User: The target is a heme-binding protein from Acinetobacter, or possibly one domain of it.

Target sequence: MKKVIAGLTLALSMSSYSFAENVQLAKQYNLDLNTAEKLASNAEQACQQINKHLAVVVLDRGGQPLIIKRHETVGPHNALAAQKKAFTALSTKTPTTVFSQNARQNIESQNLTSFSELLLLGGGFPVLYQNEVVGAIGIAGSGGSKNDDWCAEQAIKMTFK

Starting minibinder: SASDELLEKISSKLFNVMNELFGGFNGDESEEQIEDMVQMAEELFQSVKLIFPDLSDEDMEELYQRVLAKAEKKGNEFLAFIIRRAYERYKAQ

Here is the predicted structure of the unmutated complex.
């Protein structure tokens, strides 16, 4: 019994060496927390110029939240809505309003997958650095998709002057 | 007019989004918060029409009835209220 188990263990160890050769990995810029804080703060400041509060979500390149902020007067559904808008912009590499306007020409509009997984309302923007998508911002609860778009766009402009 | 299969796919996906966003609430929210939910739900109906511009008014009515029926089947009266109020606004435009 013990000798048979020892033989099997050795065989498994030797087979693990055959897979490491010639692997190359991509290097990609990713949004960090410090920049996400600036984006969220600038979004709040921009929405204050139109006398509005907001929910704002900033996602890194992998779609993971770096910041989730909701002013307490903004309805509770808006944090999830902002996250979905940010994810939609990240996934499409396109502002959510622009993608919605172009969706009828997109082959994926015939496949409802993009509709069901994406929130196609204004307020989502990819965050770009050197023509590379490094994250996304989403805004909800500022009084409608037009306001959400404006606050998100200003936050990006203010952060990446 | 859109096929039954297409209308069911659209209505199921639209319901799933609305249920995810609004389905955890029961109407104890402030009037302003409820208004914001209705406005967002209205914008979702507008988005469907934007994505599927060939849907007729009758197709949109059928979509609405299917989404509403799904909320009613789950017994979620507040979600049903949000859906009804949102579609009323969608039609008024």
């Amino acid at each position: 019994m013990k000798k048979v188990i020892a033989g099997l263990t050795l065989a498994l160890s030797m087979s693990s060496y055959s897979f490491a050769e010639n692997v190359q990995l991509a290097k990609q810029y990713n949004l960090d927390l410090n920049t996400a804080e600036k984006l969220a703060s600038n979004a709040e400041q921009a929405c204050q110029q139109i006398n509005k509060h907001l929910a704002v979500v900033v996602l890194d390149r992998g779609g993971q939240p770096l910041i989730i902020k909701r002013h307490e007067t903004v309805g509770p559904h808006n944090a999830l809505a902002a996250q979905k808008k940010a994810f939609t912009a990240l996934s499409t590499k396109t502002p959510t309003t622009v993608f919605s306007q172009n969706a009828r020409q997109n082959i994926e509009s015939q496949n409802l997958t993009s509709f069901s997984e994406l929130l196609l309302l204004g307020g989502g923007f990819p965050v770009l650095y050197q023509n590379e998508v490094v994250g996304a911002i989403g805004i909800a609860g500022s009084g409608g998709s037009k306001n959400d778009d404006w606050c998100a766009e200003q936050a990006i402009k203010m952060t990446f002057k | 007019s859109a096929s039954d299969e297409l209308l069911e796919k659209i209505s199921s996906k639209l319901f799933n989004v609305m249920n995810e966003l609004f389905g955890g609430f029961n109407g104890d929210e402030s009037e302003e918060q409820i208004e914001d939910m209705v406005q967002m739900a209205e914008e979702l109906f507008q988005s469907v029409k934007l994505i599927f511009p060939d849907l007729s008014d009758e197709d949109m009515e059928e979509l609405y009835q299917r989404v509403l029926a799904k909320a009613e089947k789950k017994g979620n009266e507040f979600l049903a209220f949000i859906i009804r109020r949102a579609y009323e606004r969608y039609k008024a435009q």

What is the site like?

Reply: The binder's first two helices cover a hydrophobic patch, including target Leu112, Phe115 and Leu121, with polar groups around target His77, Asn78 and Ser145. All structures and binding effects here are computed, not measured.

User: Gain, loss or no change from binder Glu43 to Leu with Ser47 to Tyr?

Reply: In helix 2, Glu43 hydrogen-bonds to target Ser145, and Ser47 to the target's Leu120 backbone. The prediction is a large loss. The mutant cannot be placed reliably, perhaps because those bonds help position the helix.

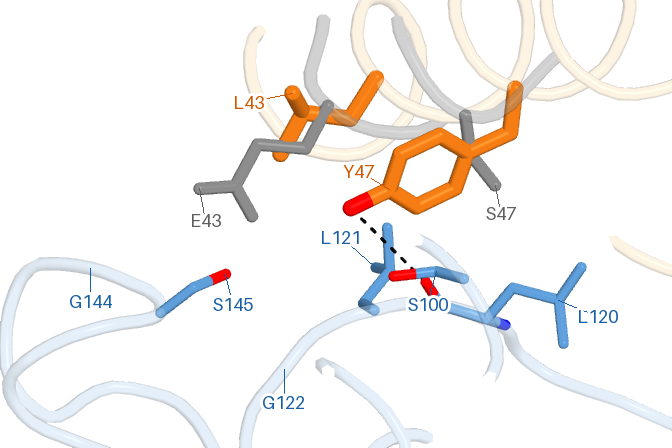
Glu43 to Leu and Ser47 to Tyr, with old side chains gray, new ones orange, and target residues including Leu120 and Ser145 blue. Throughout, dashed lines are the polar contacts of just the one model drawn; the text follows the consensus of the predictions, so the two can differ.

User: Would Gln39 to Thr with Leu50 to Thr improve the parent sequence, our best so far?

Reply: Along helix 2, Gln39 bonds to the target's Gly143 backbone, while Leu50 rests against target Ser100 and Gln101. No, it is predicted to be a lateral change. Neither threonine keeps a stable contact, so the original interactions seem dispensable.

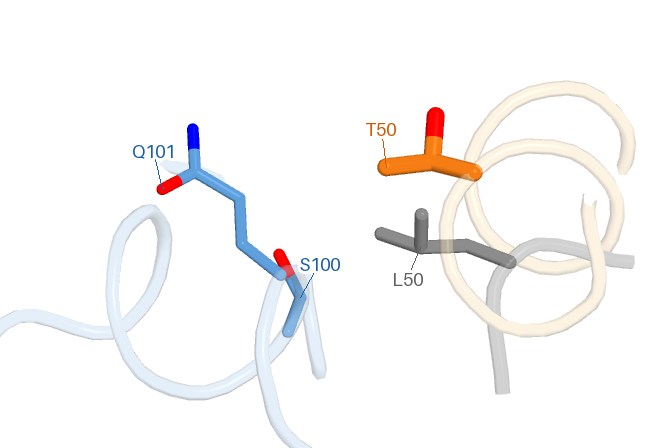
Leu50 to Thr beside target Ser100 and Gln101.

User: Is Ile10 to Lys with Asp36 to Phe worth synthesizing?

Reply: Ile10 in helix 1 grazes target Leu112 and Phe115; Asp36 in helix 2 hydrogen-bonds to target His77 and Asn78. No, predicted binding is far worse, with no dependable placement. Phenylalanine cannot supply those bonds, though the lysine may also hurt.

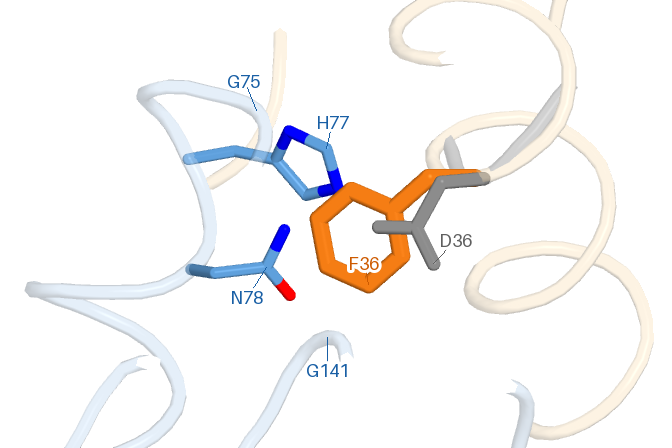
Asp36 to Phe, overlaid on the parent's pose, near target His77 and Asn78.

User: Classify Met37 to Thr with Glu43 to Tyr: enhancing, neutral or detrimental?

Reply: Met37 in helix 2 leans on target His77, and Glu43 bonds to target Ser145. The pair is predicted to be severely detrimental. No trustworthy bound arrangement emerges, so contacts cannot apportion blame.

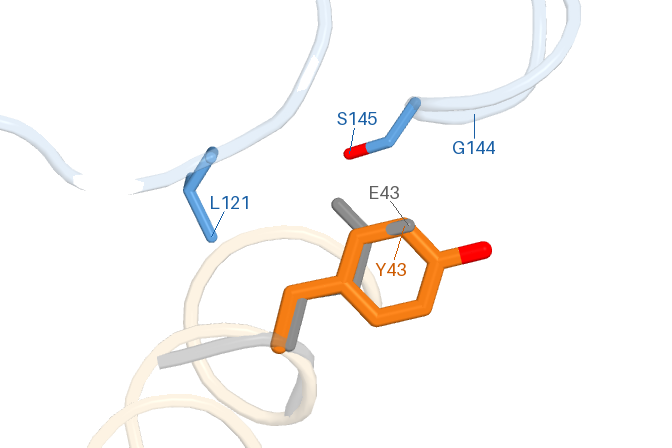
Glu43 to Tyr, overlaid on the parent's pose, near target Leu121 and Ser145.

User: Could you say whether Asp36 to Lys alone is favorable?

Reply: This replaces the partner of target His77 and Asn78. It is predicted to be highly unfavorable. Lysine bonds to the target's Thr73 backbone instead, and binder Gln39 and Met40 lose contacts. The site probably needs a short hydrogen-bond acceptor, which neither lysine nor phenylalanine provides.

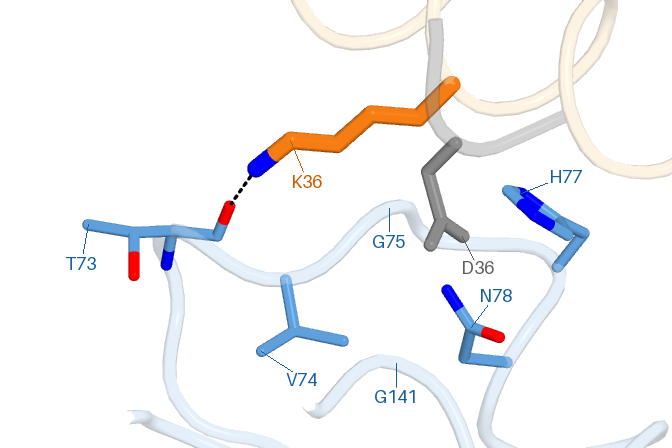
Asp36 to Lys among target Thr73, His77 and Asn78.

User: Gain, loss or no change from Leu50 to Tyr with Ile51 to Val?

Reply: Late in helix 2, Leu50 touches target Ser100 and Gln101, and Ile51 touches target Ala103, Phe115 and Leu120. A gain is predicted, making this the parent sequence. Tyr50 keeps leucine's partners and adds packing and a backbone hydrogen bond with target Arg104. Val51 retains target Ala103 and bonds through its backbone to target Gln110. The added interactions plausibly outweigh the lost packing.

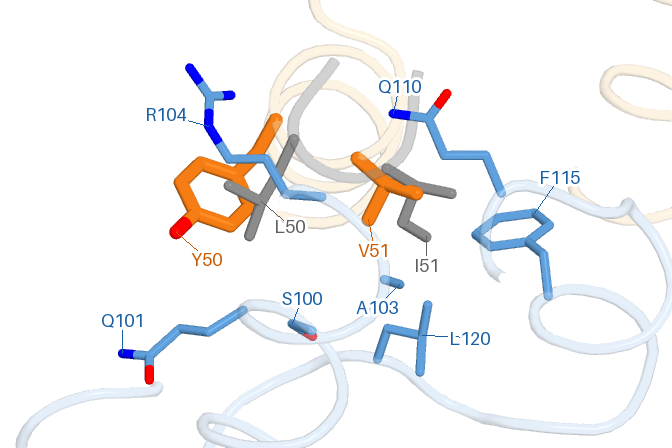
Leu50 to Tyr and Ile51 to Val near target Ala103, Arg104 and Gln110.

User: Would Lys13 to Ile with Met40 to Tyr improve this parent sequence?

Reply: Lys13 in helix 1 meets target Ser116; Met40 in helix 2 meets target His77 and Ala81. No, a major setback is predicted. Ile13 adds target Phe115 and Leu119, and Tyr40 adds target Leu121, but binder Asp36 and Ser47 lose their bonds to target His77 and Leu120. The new shapes may displace the helices.

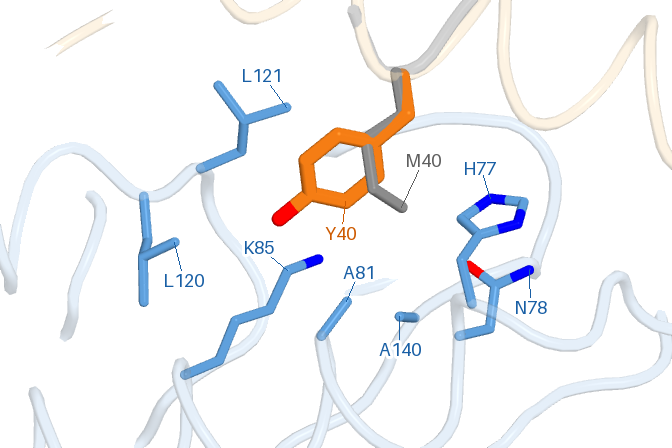
Met40 to Tyr near target His77, Ala81 and Leu121.

User: Is Tyr50 to Gly with Phe52 to Lys worth making?

Reply: Tyr50 covers target Ser100, Gln101 and Arg104; Phe52, in the following loop, contacts target Gln110 and Leu112. No, expect weaker binding. Gly50 only brushes target Ser100, and Lys52 keeps only target Gln110. Lost aromatic packing is a likely cause, and glycine may loosen the helix.

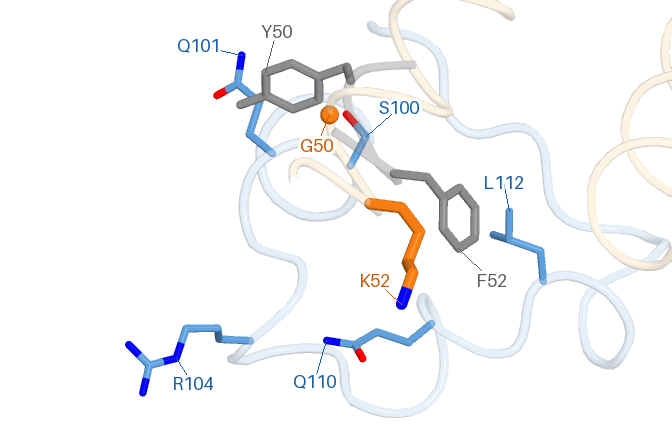
Tyr50 to Gly and Phe52 to Lys near target Arg104, Gln110 and Leu112.

User: How would you classify Leu21 to Phe?

Reply: Leu21 in helix 1 nestles against target Leu80, Ala81 and Lys84. The computed effect is strongly detrimental. Phenylalanine keeps these and reaches target Leu119, yet contacts elsewhere disappear, including binder Asp36's bond to target His77. The ring may be too bulky for the binder to settle.

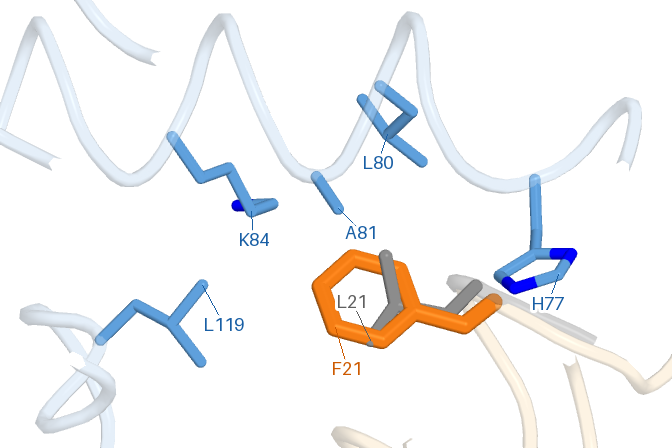
Leu21 to Phe near target Leu80, Ala81, Lys84 and Leu119.

User: Is Glu43 to His with Leu44 to Asp favorable?

Reply: Glu43 bonds to target Ser145, and neighboring Leu44 lies against target Leu121. No, it is predicted to be very unfavorable. His43 trades those bonds for packing against target Leu121, while Asp44 merely skims target Leu119. Lost hydrogen bonds and a charge beside leucines could both contribute.

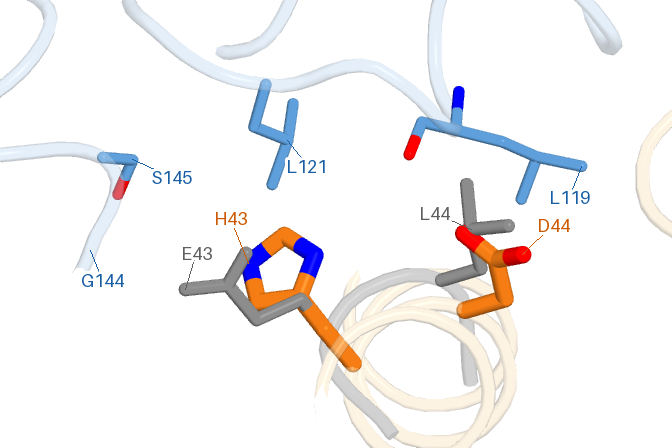
Glu43 to His and Leu44 to Asp near target Leu119, Leu121 and Ser145.

User: Gain, loss or no change from Ile10 to Phe with Glu43 to Tyr?

Reply: Ile10 now rests on target Leu112, and Glu43 holds target Ser145. A loss is predicted. Phe10 keeps its partner, but Tyr43 turns to target Leu121, and binder Gln39 and Ser47 lose their bonds to the target backbone, as in the His43 mutant. Glutamate may anchor this whole stretch.

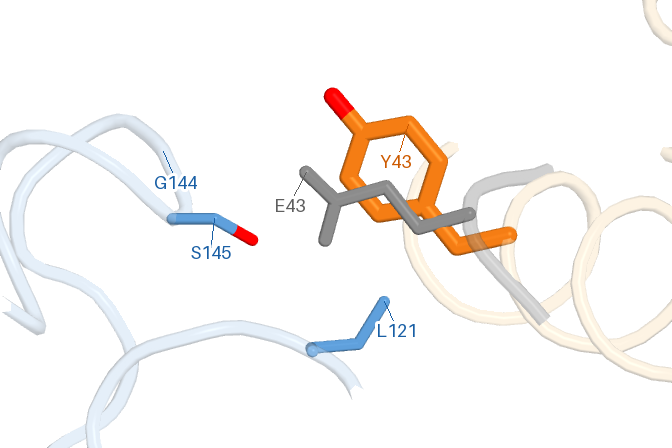
Glu43 to Tyr near target Leu121, Gly144 and Ser145.

User: Would swapping in Gln33 to Tyr improve the design?

Reply: Gln33, early in helix 2, touches target Gly75 and Pro76. Yes, an improvement is predicted, and this mutant becomes the parent sequence. Tyrosine keeps both, adds target Val74 and hydrogen-bonds to the target's Glu72 backbone. Its ring and hydroxyl seem suited to this loop. Binder Asp36 also shifts a bond from target His77 to the target's Gly75 backbone.

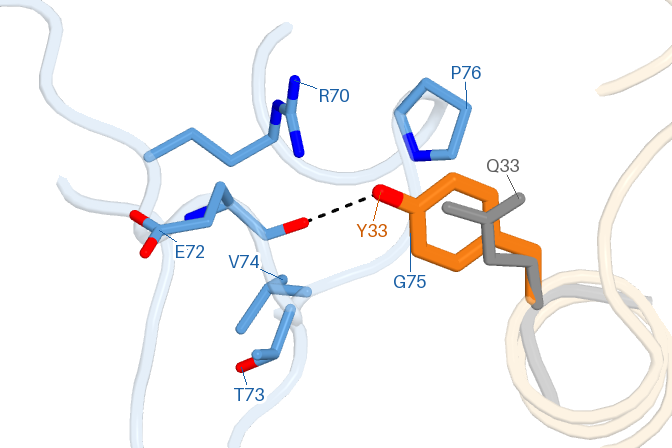
Gln33 to Tyr along target Glu72, Val74, Gly75 and Pro76.

User: Is Leu6 to Asp with Leu21 to Glu worth synthesizing?

Reply: In helix 1, Leu6 just reaches target Leu112, and Leu21 sits against target Leu80 and Ala81. No, it is expected to bind worse. Asp6 has no lasting contact. Glu21 keeps leucine's partners and forms a salt bridge with target Lys84, but binder Glu20 stops packing against that lysine. The bridge may not repay partly burying a charge.

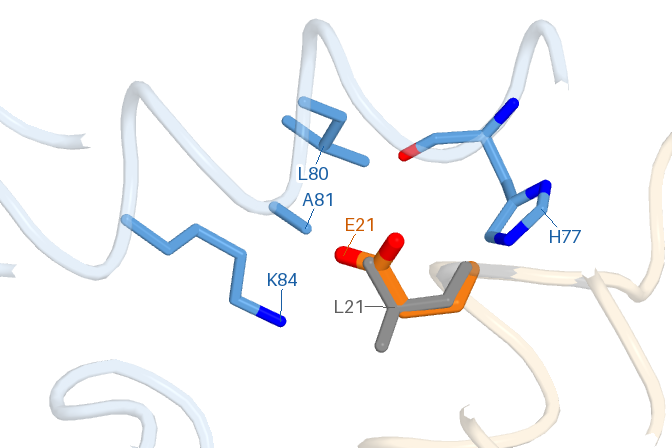
Leu21 to Glu near target Leu80, Ala81 and Lys84.

User: Is Val17 to Asp with Val48 to Ala enhancing, neutral or detrimental?

Reply: Val17 in helix 1 lightly touches target Phe115, Ser116 and Leu119; Val48 in helix 2 grazes target Phe115. The prediction is enhancing, so both mutations join the parent sequence. Asp17 presses against target Leu119, while Ala48 makes no persistent contact. Binder Lys13 moves its hydrogen bond from the backbone of target Leu112 to that of Leu118, and binder Met40 regains target Leu121. The helices may seat better, but neither mutation can be credited alone.

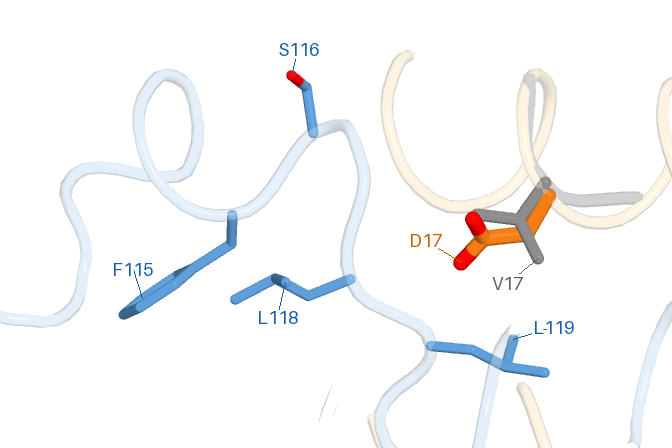
Val17 to Asp near target Phe115, Ser116, Leu118 and Leu119.

User: Is Val51 to Ile a favorable change?

Reply: Val51 contacts target Ala103. Restoring isoleucine is predicted to be neutral, so valine stays. Ile51 adds target Ser100 and Leu120 without evident benefit, suggesting that Tyr50 drives the earlier paired gain.

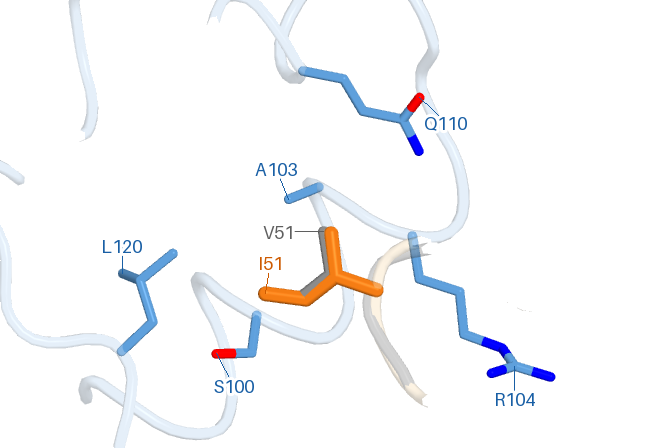
Val51 to Ile near target Ser100, Ala103 and Leu120.

User: Which design is best overall?

Reply: It carries Val17 to Asp, Gln33 to Tyr, Val48 to Ala, Leu50 to Tyr and Ile51 to Val. It is predicted to be far better than the start, with a confidently modeled interface.

Final sequence: SASDELLEKISSKLFNDMNELFGGFNGDESEEYIEDMVQMAEELFQSAKYVFPDLSDEDMEELYQRVLAKAEKKGNEFLAFIIRRAYERYKAQ

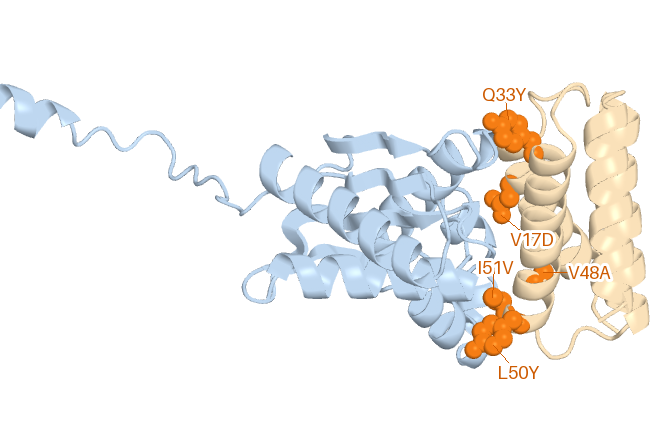
The final complex, with the target pale blue, the binder pale orange and the mutated side chains as orange spheres.

User: What does this target want from a binder?

Reply: The predictions favor a tyrosine near each end of helix 2: Tyr33 along the target's Glu72 to Gly75 loop, and Tyr50 against target Arg104. Between them, they favor acidic hydrogen-bond acceptors, Asp36 at target Asn78 and Glu43 at target Ser145, although the evidence for Glu43 comes only from paired mutations.

Medium-sized hydrophobic side chains appear to suit binder positions 21, 40 and 44, facing target Leu80, Ala81 and Leu121, with Phe52 covering target Leu112. Binder Asp17 and Ala48 are favored together, and position 51 accepts valine or isoleucine.

The predictions argue against replacing binder Asp36 or Glu43, or putting a ring at position 21. Paired mutations also cast doubt on a ring at 40 and charges at 21 or 44. Extra local contacts seem to help only when the rest of the interface stays seated.